Target, a winged helix-turn-helix transcriptional regulator from Actinomycetes: MPPADAQHPADSLPPNPDPHSAVSAAHSAPGSAASCSPTCTPLSDAACGSPISREAIGAEEAAALAHTLKAIADPTRLRLISMVAAHTDSEACVCDLTRPLGLSQGTVSHHLKVLVDARIFARTKRGTWAYYRLVPGALAAVAGLVVTV

Starting binder, a 93-residue minibinder: GQKKLVEKLKKLFKEYDEILKMPKGKKREQQMDNVLFDVMDILDELMENEEKPSEELEELIRKMFDKLKKFDFEEEMKKMLKSYERKFEKFLQ

Modelled complex:
């Protein structure tokens, strides 16, 4: 019997800009390829010999991507991601996630917190039960950024 | 701003007391873990906004940590609780 009086603790959280900034598609637009010429060094005295084809990842973007990758780089967390993605609407109650893993409740809770902090999962509360949902596009954005880093 | 966080904390004190009335078991533990995560969300909001808590909010947060430390959390959750308490103390400096 699902709790019908669920309140959404995640609704009260402000957006965390770090993961969304890191996974933006800004690195997927290398459109300036063809007609580059060595004569294109007007305001810079540095890169006369080899033009830049696209902007390299900055420090903040690299840190955010690394934080997300560290959250994913764990066998238990990969299993949790796969399990949640396999549920209807890519959402699962915490009660459905603990038993198949054969881990203690506290260990699973820790891993879920890590995934929520990295914005891979979103946690909501329905009554007294926590539900975890795979954030739409989060994995695709990470994969895209890794491919184009 | 902080009035909303104070009201959330007051609700969490009530939830804590209700959860203690539940029979020991996984359901009780899962619900107390949720209380801890809700407290962490409140602290994350304060720290992300770089907003110092009022004296009222700070006192309620400290009282909630004291209550949570009395609950028999599993070791992983105890570590998370201690980690957030230290993080909050650093934030106050």
């Amino acid at each position: 019997m699902p709790p019908a009086d669920a309140q959404h603790p995640a609704d009260s959280l402000p957006p965390n800009p770090d993961p969304h900034s890191a996974v933006s598609a800004a690195h997927s637009a290398p459109g300036s390829a063809a007609s580059c010429s060595p004569t294109c060094t007007p305001l810079s005295d540095a890169a006369c010999g080899s033009p830049i084809s696209r902007e390299a990842i900055g420090a903040e973007e690299a840190a955010a991507l690394a934080h997300t990758l560290k959250a994913i780089a764990d066998p238990t967390r990969l299993r949790l991601i796969s399990m949640v993605a396999a549920h209807t609407d890519s959402e699962a109650c915490v009660c459905d996630l603990t038993r198949p893993l054969g881990l203690s409740q506290g260990t699973v809770s820790h891993h879920l917190k890590v995934l929520v902090d990295a914005r891979i999962f979103a946690r909501t509360k329905r009554g007294t039960w926590a539900y975890y949902r795979l954030v739409p596009g989060a994995l695709a954005a990470v994969a895209g950024l890794v491919v184009t880093v | 701003g902080q009035k909303k966080l104070v009201e959330k904390l007051k609700k969490l004190f009530k939830e804590y007391d209700e959860i203690l009335k539940m029979p020991k078991g996984k359901k009780r533990e899962q619900q107390m873990d949720n209380v801890l995560f809700d407290v962490m969300d409140i602290l994350d909001e304060l720290m992300e906004n770089e907003e110092k808590p009022s004296e009222e909010l700070e006192e309620l947060i400290r009282k909630m940590f004291d209550k949570l430390k009395k609950f028999d959390f599993e070791e992983e959750m105890k570590k998370m609780l201690k980690s957030y308490e230290r993080k909050f103390e650093k934030f106050l400096q």

The target site spans helix residues V94, C95, T98, Q105, G106, T107, S109, H110 and K113, strand residues R123, K125, W129, A130 and Y132, and loop residues S104 and T128. The binder faces it mainly with helices 2 and 4. Below, every residue numbered above 93 is the target's, and the rest are the binder's.

All structures and binding outcomes here are computed, with no experiment behind them. Each mutant is built on and compared with the running best, initially the starting binder.

## Mutant 1

State whether E76P is predicted to be favourable or unfavourable for binding.

Result: Favourable in the model, so E76P enters the running best. Near the start of helix 4, the glutamate packs against the target's G106 and T107, while the proline rests on G106 and H110. Elsewhere, E29, Q30 and D33 gain packing against Q105, V94 and S109 respectively, and M40 and D44 lose their hold on K113. Proline is often tolerated in a helix's first turn, and its compact ring may sit well against a glycine, which has no side chain.

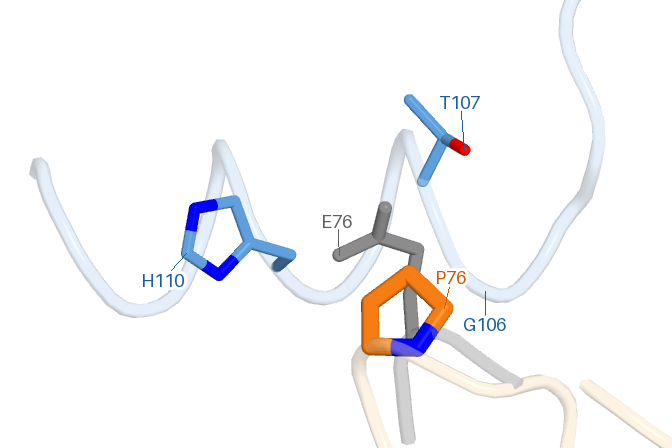
E76P near G106, T107 and H110, with the old side chain gray, the new one orange and target residues blue. Each close-up shows one of several predicted models, with close polar atoms joined by dashes; only those that persist from model to model count as bonds in the text.

## Mutant 2

Explain whether the Q31F+F37Y variant is expected to gain or lose affinity compared with the running best.

Result: It loses a great deal of predicted affinity and is set aside. On helix 2, F31 packs against T128 and W129 but cannot make the glutamine's hydrogen bond to T128. Y37 keeps the phenylalanine's packing on S109, K113 and R123 and adds hydrogen bonding to the target backbone. The lost bond or the need to accommodate a hydroxyl could be responsible, but the mutations are not separated.

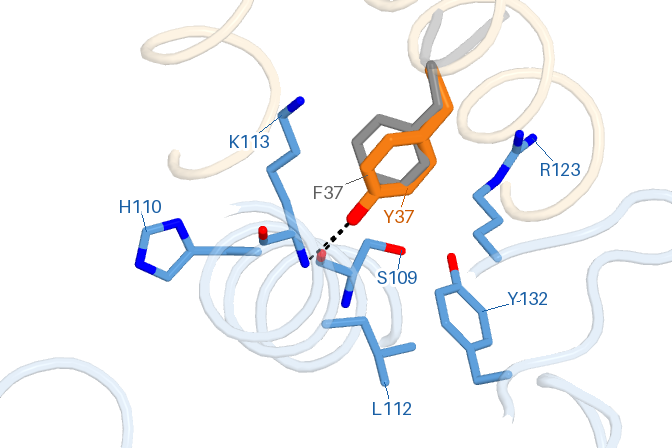
F37Y among the target's S109, H110, L112, K113, R123 and Y132.

## Mutant 3

Does D41F weaken the predicted interaction between binder and target?

Result: Yes, it weakens the modelled interaction sharply, and D41 stays. This helix 2 aspartate forms a salt bridge with R123, whereas phenylalanine lies against K113 and V116. The new packing apparently cannot make up for removing a negative charge beside the arginine.

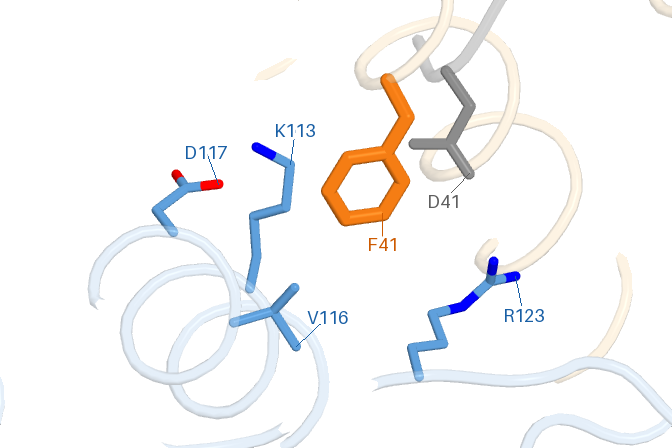
D41F with the target's K113, V116, D117 and R123.

## Mutant 4

State whether N34T is expected to be favourable or unfavourable for binding.

Result: Neither; it looks neutral in the prediction and is not adopted. Midway along helix 2, asparagine hydrogen-bonds to the T128 backbone and packs on A130. Threonine gives up the bond, keeps A130 and adds packing on K125. The bond seems dispensable when a small side chain supplies other contact.

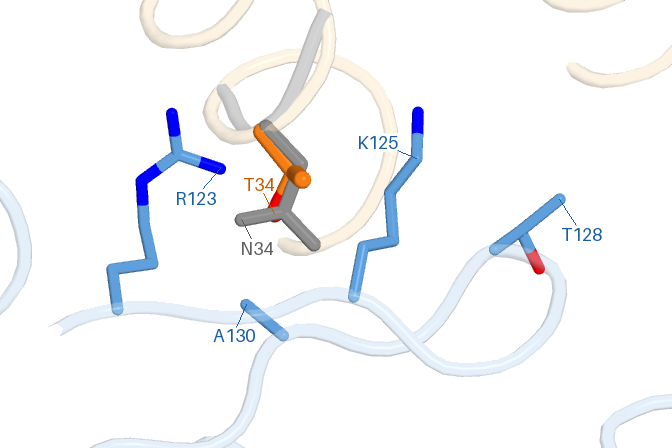
N34T near R123, K125, T128 and A130, with the old binder laid onto the new pose.

## Mutant 5

Explain whether the E15Q variant gains or loses predicted affinity compared with the running best.

Result: It loses affinity in the model, so E15 stays. The glutamate reaches from helix 1 to form a salt bridge with K125, which glutamine only grazes. The Q30 contact with V94 and the N34 bond to T128 also disappear. Since the two side chains are nearly the same size, the charge is probably what matters.

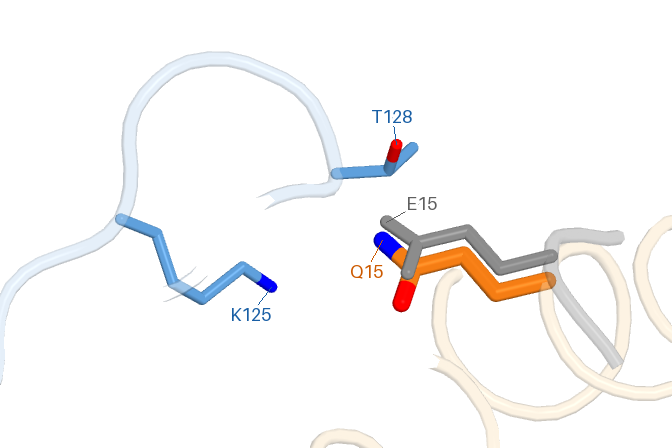
E15Q beside the target's K125 and T128.

## Mutant 6

Does N34W+M40E+M80Q weaken the modelled interaction?

Result: Yes, the predicted interaction is far weaker, and none of the mutations is kept. W34 trades the bond to the T128 backbone for packing across V94, T128, W129 and A130, while Q31 loses its own bond to T128. E40 forms a salt bridge with K113, which methionine hardly reached. On helix 4, Q80 hydrogen-bonds to H110 in place of methionine's packing on H110 and K113. Crowding at 34 or lost nonpolar contact at 80 may outweigh the additions.

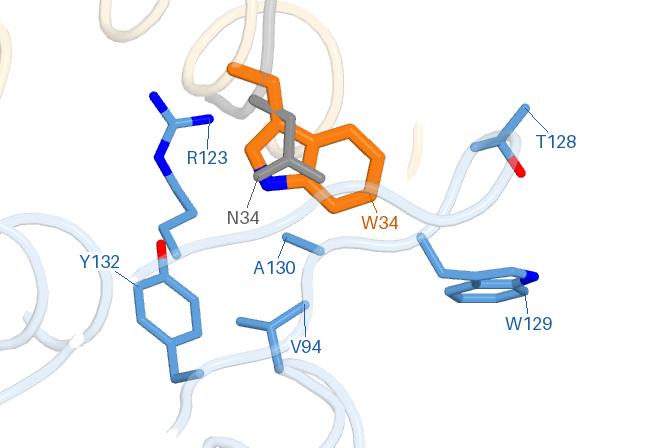
N34W with the target's V94, R123, T128, W129, A130 and Y132.

## Mutant 7

State whether Q30R+E74L+M80Y is predicted to be favourable or unfavourable for binding.

Result: Strongly unfavourable in the prediction, and it is discarded. The mutant cannot be placed reliably on the target, so only the old contacts are known. Q30 packs on V94 and Q105 and hydrogen-bonds to T98 and Q105, the loop residue E74 bonds to S104 and the G106 backbone, and M80 packs on H110 and K113. Leucine cannot make E74's side-chain bonds, and arginine and tyrosine add bulk. Any of these could contribute.

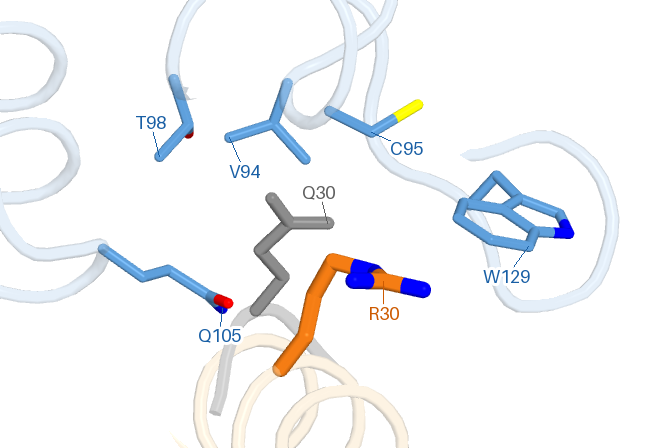
Q30R near the target's V94, C95, T98, Q105 and W129.

## Mutant 8

Explain whether the F37W variant is expected to gain or lose affinity compared with the running best.

Result: It loses predicted affinity, and F37 stays. Phenylalanine packs on S109, K113 and R123. Tryptophan keeps K113 and R123, hydrogen-bonds to S109 and extends to L112, V116 and Y132. However, the E15 salt bridge with K125 breaks, K27 leaves W129 and E29 leaves Q105. The larger ring may win local contact by shifting the rest of the binder.

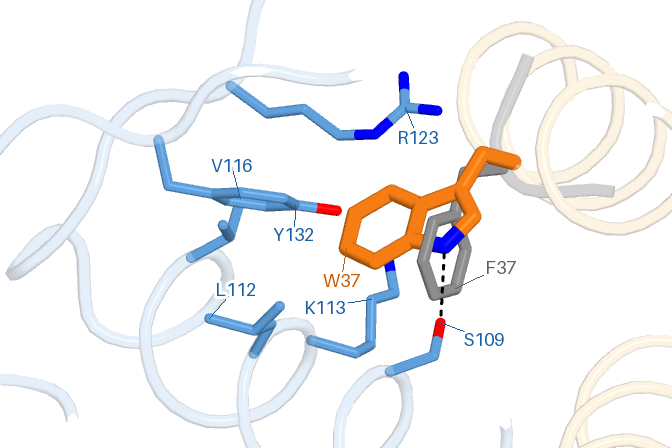
F37W among the target's S109, L112, K113, V116, R123 and Y132.

## Mutant 9

Does K27R+Y84A weaken the predicted interaction?

Result: No, the modelled interaction tightens, and both mutations join E76P in the running best. On helix 2, R27 packs on W129 as the lysine did. On helix 4, Y84 only brushed K113, and alanine makes no lasting contact. M40 regains K113, while N34 loses its bond to T128. Arginine's flat, charged end may suit the tryptophan ring, or removing the tyrosine may free space near K113, but neither mutation can be credited alone.

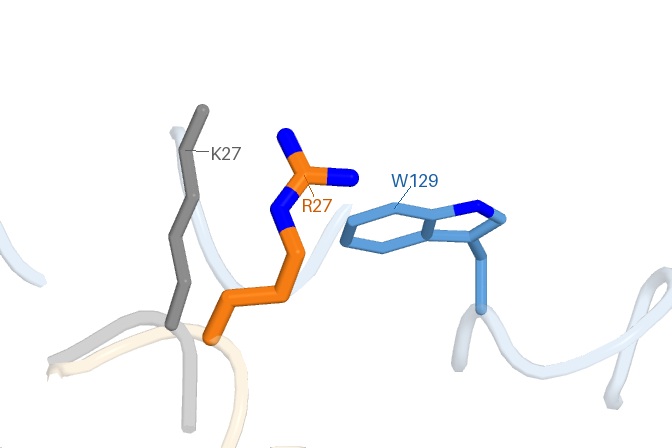
K27R beside the target's W129.

## Mutant 10

State whether N34Q is expected to be favourable or unfavourable for binding.

Result: Highly unfavourable in the model, so N34 stays. The asparagine now makes only glancing contact with R123, A130 and Y132, yet lengthening it by one carbon leaves no trustworthy docked structure. The contacts do not explain so large a change. Limited room would fit the tolerance of threonine and the poor showing of the tryptophan-containing mutant.

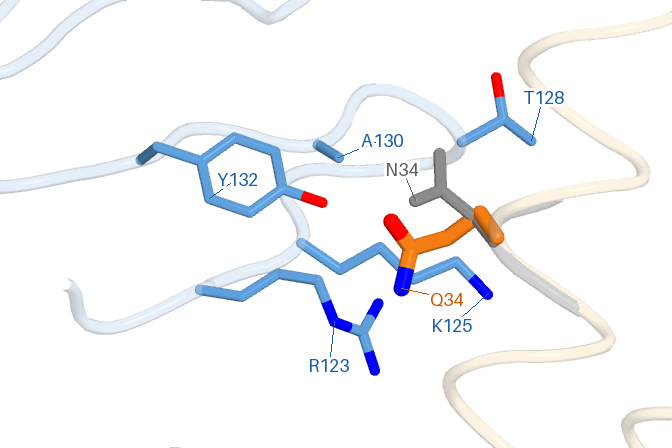
N34Q near R123, K125, T128, A130 and Y132, with the variant laid onto the earlier design's pose.

## Mutant 11

Explain whether the K8Q+K26D variant gains or loses predicted affinity compared with the running best.

Result: Neither; predicted affinity is conserved, and the running best is unchanged. Position 8 on helix 1 has no lasting target contact as lysine or glutamine. K26 on helix 2 has none either, and D26 merely skims Q105. Both positions probably lie too far out to matter much.

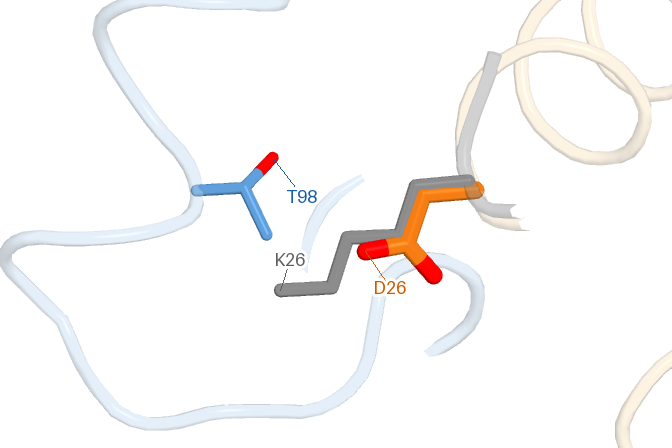
K26D with the target's T98.

## Mutant 12

Does D33N+D41E+E74D weaken the modelled interaction?

Result: Yes, the predicted weakening is large, and the set is dropped. On helix 2, D33 hydrogen-bonds to S109 and packs against it, whereas N33 is only loosely near Q105, G106 and S109. E41 preserves the salt bridge with R123. D74 keeps the bonds to S104 and the G106 backbone but loses packing on G106, and Q30 loses its bond to Q105. Losing the hold on S109 is a plausible cause, though it is not isolated.

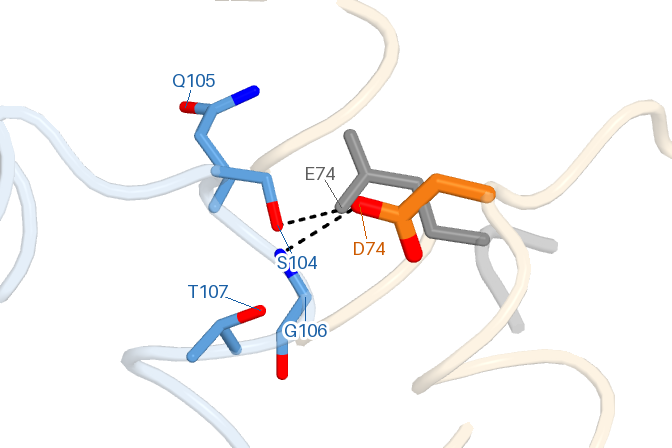
E74D beside the target's S104, Q105, G106 and T107.

## Mutant 13

State whether Q30M+F37L+M40A is predicted to be favourable or unfavourable for binding.

Result: Very unfavourable in the model, and the running best stands. M30 exchanges the hydrogen bond to Q105 for wider packing on C95, T98, Q105 and W129. L37 keeps K113 and R123 but loses S109, and A40 all but loses K113. Shrinking two side chains a helical turn apart may leave the surface around S109 and K113 poorly covered.

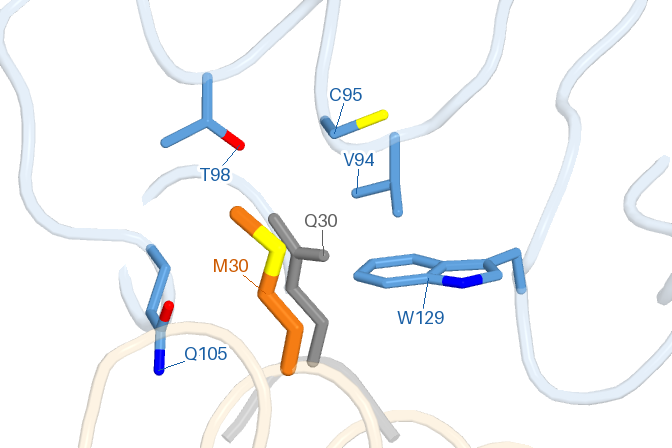
Q30M among the target's V94, C95, T98, Q105 and W129.

## Mutant 14

Explain whether the F37E variant is expected to gain or lose affinity compared with the running best.

Result: Predicted affinity falls steeply, so F37 stays. With the ring's packing on S109, K113 and R123 removed, no dependable bound arrangement emerges. Although K113 and R123 are positive, their long chains also offer nonpolar surface, which a phenyl ring probably covers better than a carboxylate does.

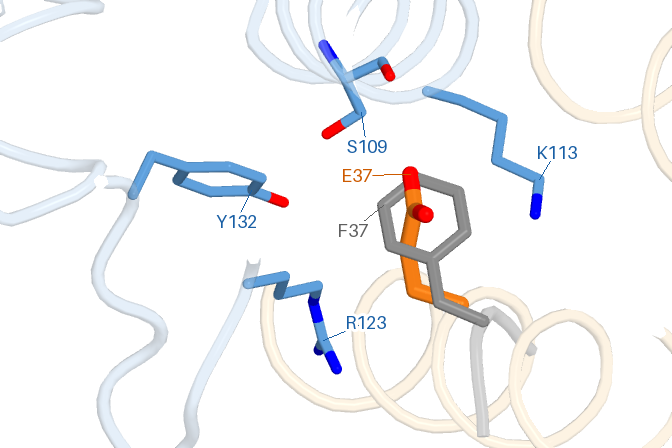
F37E with the target's S109, K113, R123 and Y132.

## Mutant 15

Does K26D+Q30M+E74D weaken the predicted interaction?

Result: No, the modelled interaction tightens, and all three mutations enter the running best. D26 again just skims Q105. M30 gives up the glutamine's bond to Q105 and packs on V94, C95, Q105 and W129, a largely nonpolar patch that should suit methionine. D74 keeps the glutamate's bonds and its packing on G106, and N34 gains packing on K125. The contacts point to M30, but it is never tested alone. Q30M and E74D also appear in mutants 13 and 12, whose losses therefore probably involve their other mutations.

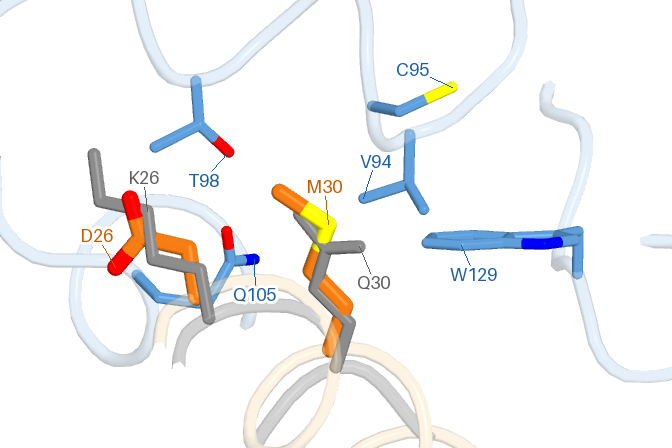
Q30M and K26D with the target's V94, C95, T98, Q105 and W129.

## Mutant 16

State whether D33N+D41E is expected to be favourable or unfavourable for binding.

Result: Strongly unfavourable in the prediction, so both aspartates stay. As in mutant 12, N33 loses the bond and packing to S109, while E41 still pairs with R123. M77 also leaves S109, and N34 leaves K125. With position 74 unchanged this time, the pair is enough to cause a large loss. Asparagine may be a poorer acceptor for the serine hydroxyl, or the longer glutamate may displace helix 2.

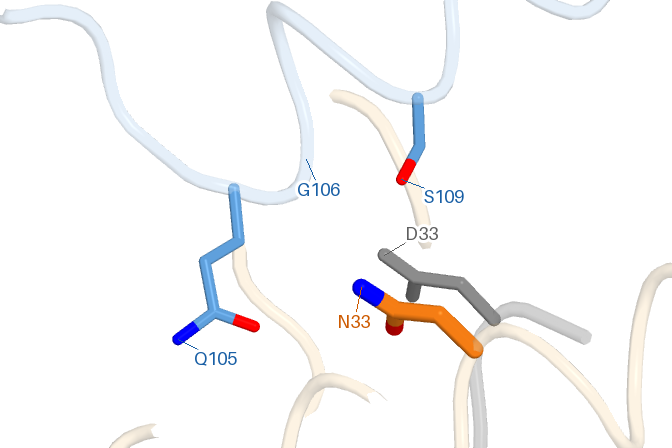
D33N near the target's Q105, G106 and S109.

## Mutant 17

Explain whether the F37D variant gains or loses predicted affinity compared with the running best.

Result: It loses heavily in the model and is set aside. As with glutamate, the binder finds no convincing position on the target. Aspartate is shorter still and presumably cannot replace the ring's packing on S109, K113 and R123.

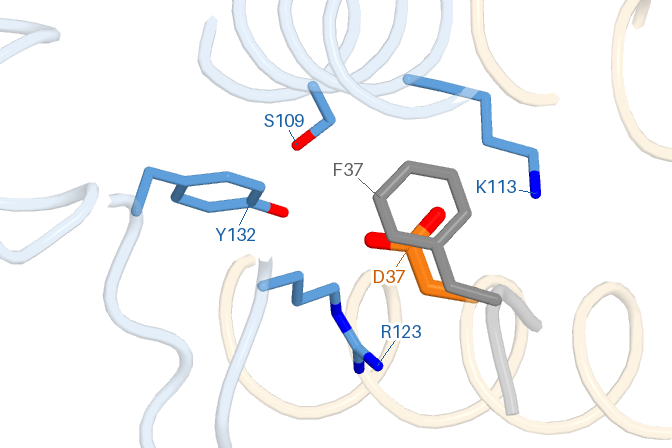
F37D with the target's S109, K113, R123 and Y132.

## The resulting design

The overall best is mutant 15, carrying K26D+K27R+Q30M+E74D+E76P+Y84A. It is predicted to bind far better than the starting binder, and its interface is modelled with confidence.

Final binder: GQKKLVEKLKKLFKEYDEILKMPKGDRREMQMDNVLFDVMDILDELMENEEKPSEELEELIRKMFDKLKKFDFDEPMKKMLKSAERKFEKFLQ

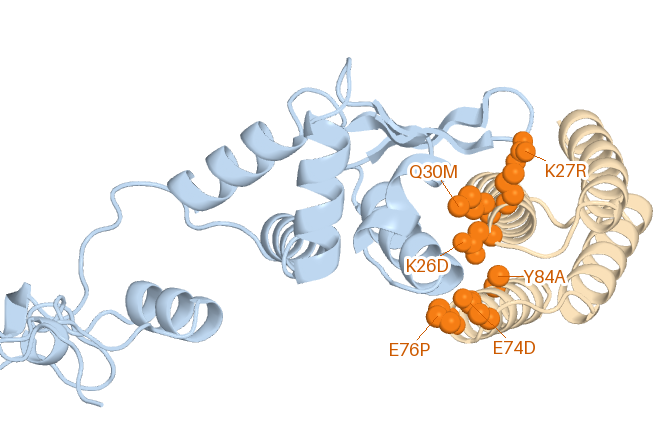
The final complex, with the target pale blue, the binder pale orange and side chains that differ from the start as orange spheres.

## What the target wants

The predictions favour a binder centred on helix 2, with phenylalanine at 37 against the target's S109, K113 and R123. Tryptophan and acids do worse there, as do the combinations containing tyrosine or leucine. Around this ring they favour acids: E15 for K125, D41 for R123, and the untested D38 for both. D33 bonds to S109 and Q31 to T128, and position 34 seems to need a small residue such as asparagine or threonine.

Toward the start of helix 2, the favoured design places methionine at 30 on the V94, C95 and W129 patch and arginine at 27 against W129, though both arrive with other mutations. The loop carries an acid at 74 for S104 and the G106 backbone. Proline at 76 rests on G106 and T107, and methionines at 40, 77 and 80 cover the target helix from G106 to K113. Positions 8 and 26 appear permissive, and 84 needs no large side chain.

The predictions argue against removing the charge at 15 or 41, combining D33N with D41E, enlarging 34 or replacing F37. Extra contacts at one position are a poor guide when established ones are lost elsewhere.